# Side-chain changes in a nanobody against a Clostridium phage gp6-like head-tail connector protein

The nanobody covered a mostly helical surface of the phage gp6-like head-tail connector protein from Clostridium, where aliphatic side chains lay beside glutamates, a tyrosine and a polar loop. All structures and binding outcomes were computed, and none was tested by experiment.

Target sequence: MKFSEVTLQDVKAYARIDFDYEDSILEIILEAMKEYIKNCTELSYEQIDEKKDLTLVLLALCNEVYDNRQVTTQKSNINVVIKSILSKYNINLI

Starting nanobody: QVQLVESGGGLVQAGGSLRLSCAASGADYIVYAMTWFRQAPGKEREFVAAVLYLNGSETYLPSVKGRFTISRDNAKNTVYLQMSSLKPEDTAVYYCGGIFLGYWGGFPFGWYWGQGTQVTVSS

Predicted starting complex, target first:
Amino acid sequence: MKFSEVTLQDVKAYARIDFDYEDSILEIILEAMKEYIKNCTELSYEQIDEKKDLTLVLLALCNEVYDNRQVTTQKSNINVVIKSILSKYNINLI
Amino acid sequence: QVQLVESGGGLVQAGGSLRLSCAASGADYIVYAMTWFRQAPGKEREFVAAVLYLNGSETYLPSVKGRFTISRDNAKNTVYLQMSSLKPEDTAVYYCGGIFLGYWGGFPFGWYWGQGTQVTVSS
Repeated sequence: MKFSEVTLQDVKAYARIDFDYEDSILEIILEAMKEYIKNCTELSYEQIDEKKDLTLVLLALCNEVYDNRQVTTQKSNINVVIKSILSKYNINLI
Repeated sequence: QVQLVESGGGLVQAGGSLRLSCAASGADYIVYAMTWFRQAPGKEREFVAAVLYLNGSETYLPSVKGRFTISRDNAKNTVYLQMSSLKPEDTAVYYCGGIFLGYWGGFPFGWYWGQGTQVTVSS
């Protein structure tokens, strides 16, 4: 599955969400995380679509941001595995 | 350490208008999205409106679409919720939230929430 083809339903399937009443917050998260990954890598969306590990990062990041939606972040919560994958593109080191 | 402070709440009669403000403070951050949620007593919080900062797209709860408008003033680091044609069912504490990243290594990355402002709509 290409990064640009990820839908709300793909995010919900990854996170095991079977209800609809938080679809608006999930949509916000999905679009924000696409922009975060684009900014971190400084790649075009076409280049990102060629990297299957970035599609997995998108899904994992959406799930993590969703899980922590109830509280203000106190310290960095970016998963070390996610950071490791993003650092391979070495344009914006985390 | 982003801080969000809501203001502009109050008591208003049905059919009236209010403008809520959410001022963001803190050094050197990137905003990805700003949102408004509301919570009435004894209910779960409910999404109201959002704006995505890169493309400016706006999303609304269907029951407020056409009555509420989210907007931003980037010079003041402030997001607004203009509420018109207010109804008693709009009575709630309104919370501003957002997804932020700091410039110098992006930390902490995630959600930031304000403390809320009360809106009361009398019939």

Residues were numbered sequentially along each chain, not by an antibody scheme. Each variant was made from, and compared with, the best design up to that point, called the working design.

## CDR3 and the surface around target I25 and I29

A50L with W111F was expected to reduce affinity. Binder A50 had touched target I28, while W111 had covered target I25, I29, V65 and R69 and formed hydrogen bonds with V65 and T73. The variant could not be placed reliably, so its contacts offered no explanation.

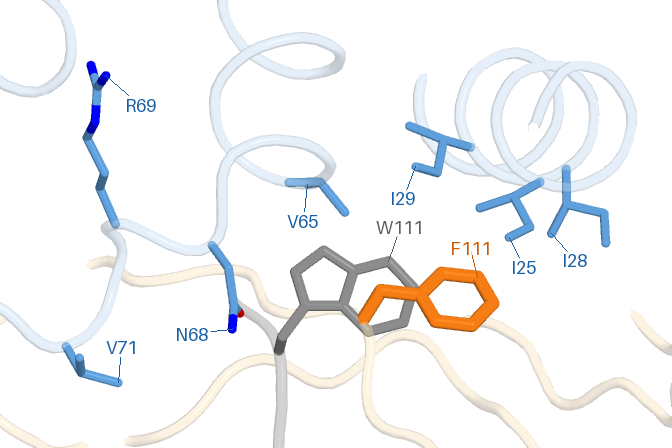
W111F is shown with the old side chain in gray, the new one in orange, and target residues including I25, I29, V65 and R69 in blue. Dashes in these pictures mark polar contacts in a single prediction; some don't hold up in repeat predictions, and the text doesn't count them.

Y32I with W111E sent computed binding sharply down. Binder Y32, in CDR1, had rested against target E35 and Y36. No dependable model emerged, but burying a glutamate among the aliphatic groups that had surrounded the tryptophan was a plausible cost.

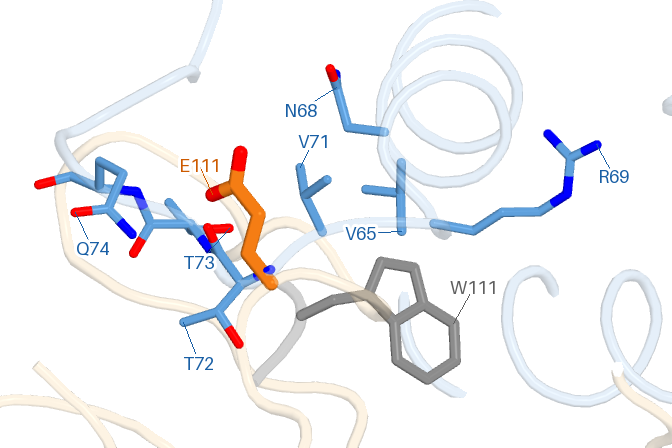
W111E is overlaid on the earlier pose, near target V65, R69 and T73.

P108T with W111F was predicted to stabilize the complex, and both changes entered the working design. The binder shifted, and T108 kept the proline's contact with target K75 but not with T73 or S76. F111 still met target I25, I29 and R69, with a backbone hydrogen bond to N68 replacing the earlier bonds, and framework F37 gained target S24 and I28. Neither change was isolated, although the result suggested that A50L had been the liability in the first variant.

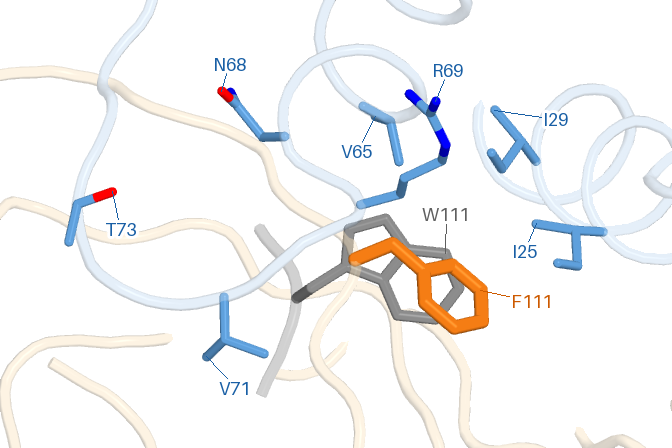
W111F is shown among target I25, I29, N68 and R69.

L101V with Y103M left computed binding essentially unchanged and was not retained. Binder L101 had only grazed target Y36, and valine made no lasting contact. Methionine touched target I94 as the tyrosine had, so the ring seemed dispensable there.

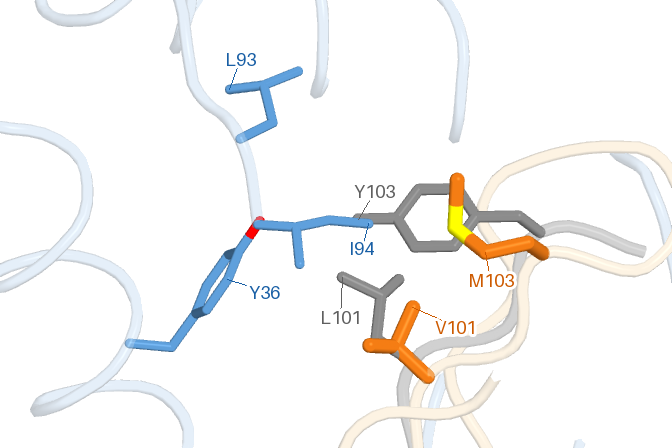
Y103M and L101V are shown with target Y36, L93 and I94.

For L54S with F111Y, the predicted effect was strongly negative. Binder L54 had lain against target E35, Y36 and N39, and F111 against I25, I29 and R69. The new arrangement was uncertain. Serine may have given up useful packing, and the tyrosine hydroxyl may have been poorly suited to the isoleucines.

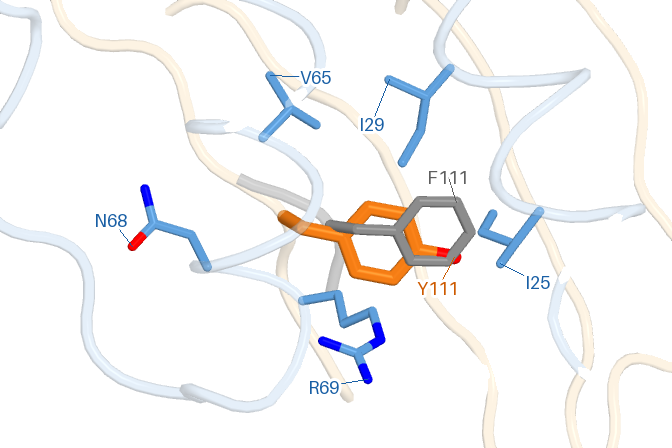
F111Y is shown beside target I25, I29, V65 and R69.

## CDR2 and the helix bearing target E31 and E35

L52F with N55S was expected to enhance affinity, and the pair was carried forward. Where leucine had reached target E31 and A32, F52 also spanned I28 and E35. S55 kept a hydrogen bond to target E35 and added one through its backbone. Broader coverage of the helix, better polar pairing or both apparently outweighed the contacts lost between binder A50 and target I28 and between binder L54 and target Y36.

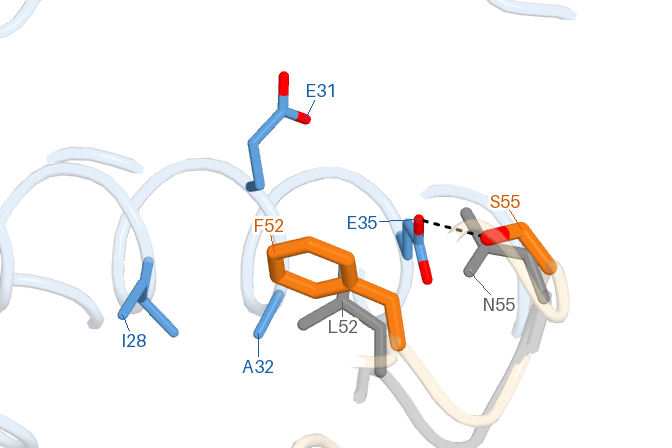
L52F and N55S are shown against target I28, E31, A32 and E35.

A33Y with L54M was predicted to destabilize the complex severely. Binder A33 had sat just within reach of target I28 and A32, and L54 had contacted E35 and N39. A tyrosine could have crowded the helix, but without a trustworthy structure its effect could not be separated from that of the flexible methionine.

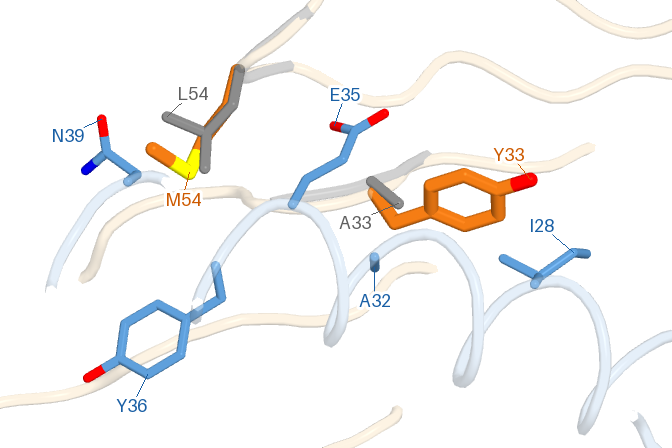
L54M and A33Y are overlaid on the earlier pose, near target I28, A32, E35 and N39.

With F52N and L54H, computed binding fell steeply. Both changes put polar groups where nonpolar side chains had covered the target helix from I28 to N39. Loss of that cover was a likely cause, although the new contacts could not be established.

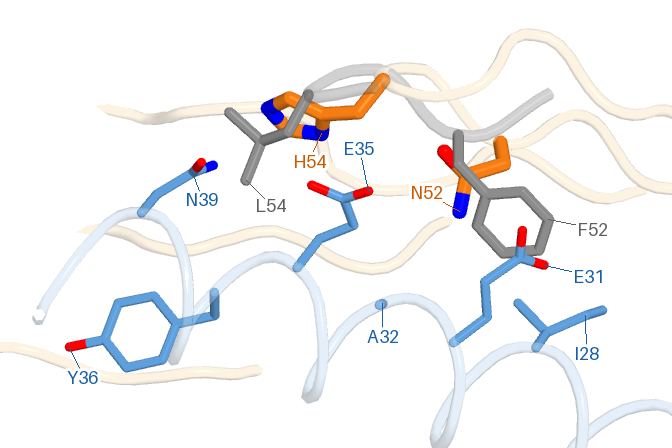
F52N and L54H are shown along target I28, E31, E35 and N39.

S57K with I99V had a neutral predicted effect, and the working design stood. Lysine formed a salt bridge with target E31, where serine had made no persistent contact. In CDR3, V99 kept target I29 and gained A32 but lost I28 and V65. Exposed salt bridges often contribute little because water competes for both charges, though the two changes might also have offset each other.

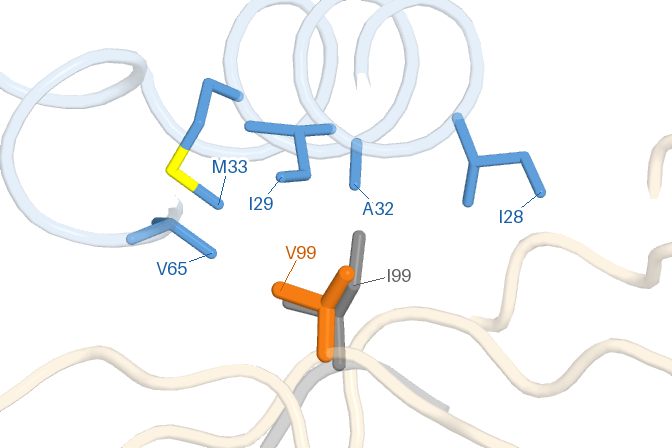
I99V is shown with target I28, I29, A32 and V65.

## CDR3 and the patch around target M33 and V65

I99G with F109S was expected to reduce affinity greatly. Binder I99 had contacted target I28, I29 and V65, while F109 had nestled against M33, Y36, L61 and V65, its backbone hydrogen-bonded to N68. The variant had no well-defined placement, plausibly because so much hydrophobic bulk had been removed.

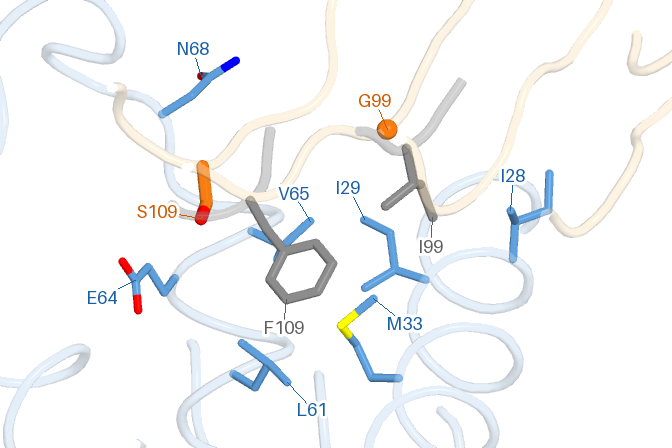
F109S and I99G are shown with target I28, I29, M33, L61 and V65.

The predicted effect of F109T with G110K was strongly negative. Binder G110 had only brushed target V65 and N68, and the variant's geometry remained unresolved. Threonine was probably too small and polar to replace the ring, while lysine may have lacked room or restricted the loop's backbone.

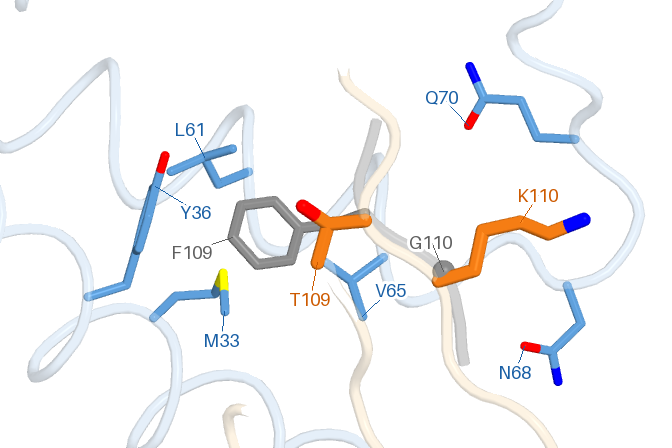
F109T and G110K are shown near target M33, Y36, V65 and N68.

F109V with F111Y was predicted to destabilize the complex markedly. Valine lost the ring's contacts with target M33, Y36, L61 and V65 and only skimmed N68. Y111 touched target I25 and R69 but no longer I29. The vacated patch suggested that position 109 needed size as well as hydrophobicity, although the tyrosine may have shared the blame.

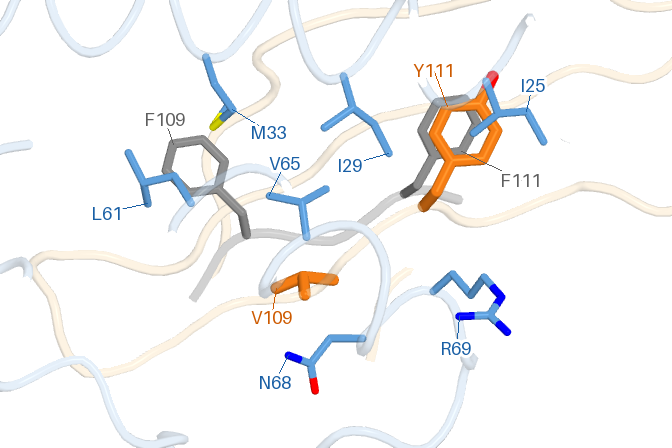
F111Y and F109V are shown with target I25, I29, M33, L61 and V65.

## Contacts across CDR2 and CDR3

F52P with L54Q drove computed binding far down. Proline held none of the ring's contacts, and glutamine kept target E35 but lost N39. The binder shifted, framework F37 left target S24 and I28, and the F109 backbone lost its bond to target N68. Disturbing CDR2 thus appeared to loosen other parts of the interface.

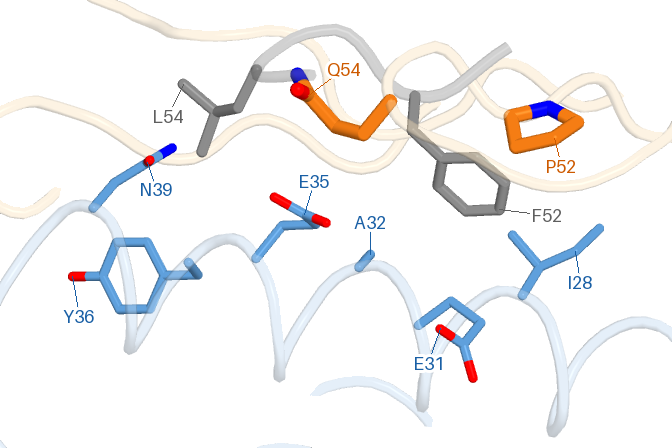
F52P and L54Q are shown beside target I28, E31, E35 and N39.

G110N with F111I was expected to leave affinity about the same and was not adopted. Asparagine reached target V71, and isoleucine kept I25 and I29 while adding V65 and R69. Elsewhere, binder W104 gained target Q74, and I99 lost target V65. Position 111 seemed to accept a nonaromatic hydrophobic residue, at least beside N110.

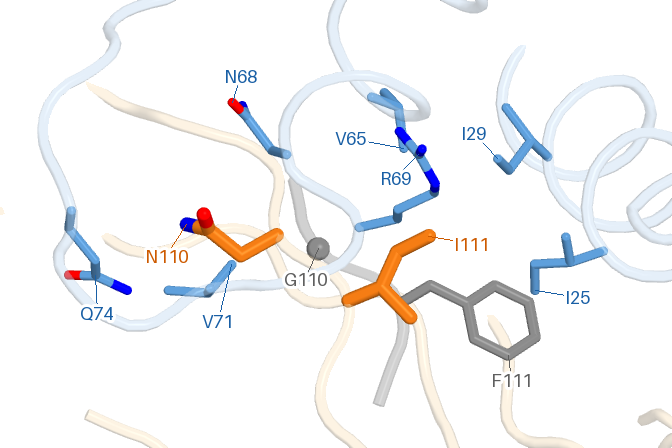
F111I and G110N are shown with target I25, I29, V65, R69 and V71.

L54A with S55K had a large negative predicted effect. Alanine still touched target E35 but fell short of N39, and binder F52 lost its contact with E35. Lysine lay against that glutamate without forming a salt bridge or preserving the serine's hydrogen bonds. An opposite charge nearby apparently did not make up for the lost fit.

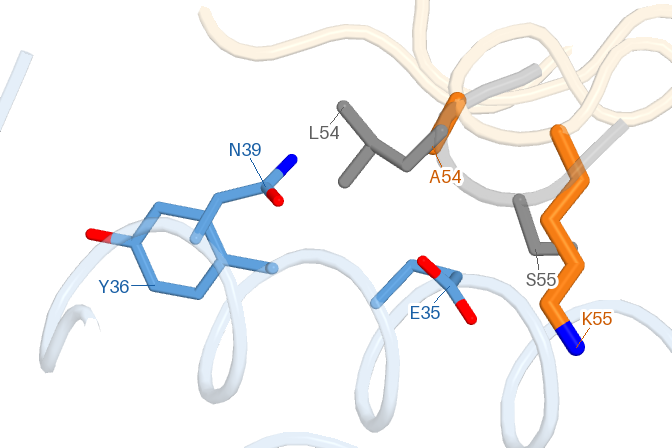
L54A and S55K are shown with target E35, Y36 and N39.

With F52I and F107Y, computed binding went down. Isoleucine retained target E31, A32 and E35 but missed I28, and binder S55 lost its hydrogen bonds to E35. Y107 met target I94, whereas phenylalanine had lightly touched N79 and K83. The CDR2 losses offered a reasonable explanation, though a cost from the tyrosine was not excluded.

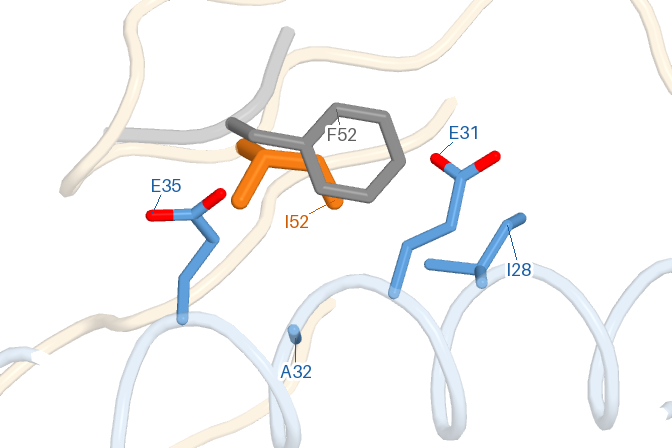
F52I is shown against target I28, E31, A32 and E35.

## The interface as a whole

The best design carried L52F, N55S, P108T and W111F. Its computed binding was far above that of the starting nanobody, and its interface was predicted with moderate confidence.

Final nanobody: QVQLVESGGGLVQAGGSLRLSCAASGADYIVYAMTWFRQAPGKEREFVAAVFYLSGSETYLPSVKGRFTISRDNAKNTVYLQMSSLKPEDTAVYYCGGIFLGYWGGFTFGFYWGQGTQVTVSS

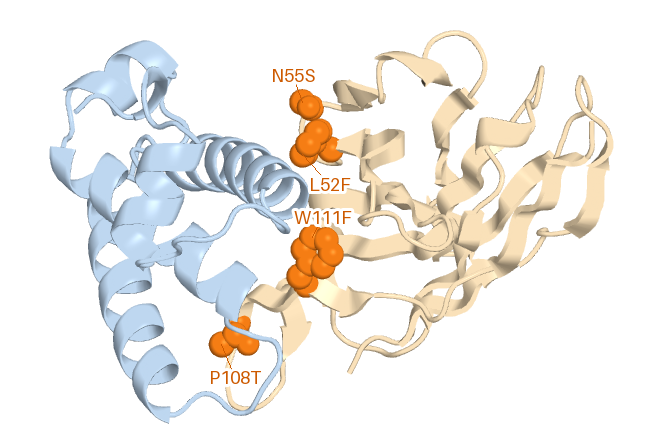
The whole complex is shown with the target in pale blue, the binder in pale orange, and side chains that differ from the start as orange spheres.

The predictions favored broad hydrophobic coverage of the target's helices. In CDR3, this meant phenylalanine at 109 against target M33, Y36, L61 and V65, phenylalanine or isoleucine at 111 against I25 and I29, and a branched aliphatic residue at 99. In CDR2, it meant phenylalanine at 52 spanning target I28 to E35, leucine at 54 reaching N39, and a small hydrogen-bonding residue at 55 beside E35. Framework F37, F47 and W113 completed the cover around target I25 and I28.

The predictions disfavored variants with small or polar replacements at binder positions 52, 54 and 109, glutamate or tyrosine at 111, or added bulk at 33 and 50. Because changes came in pairs, these assignments remained inferences. Variants that added a salt bridge or peripheral loop contacts brought no net predicted gain, which suggested that the fit of the central nonpolar side chains mattered more.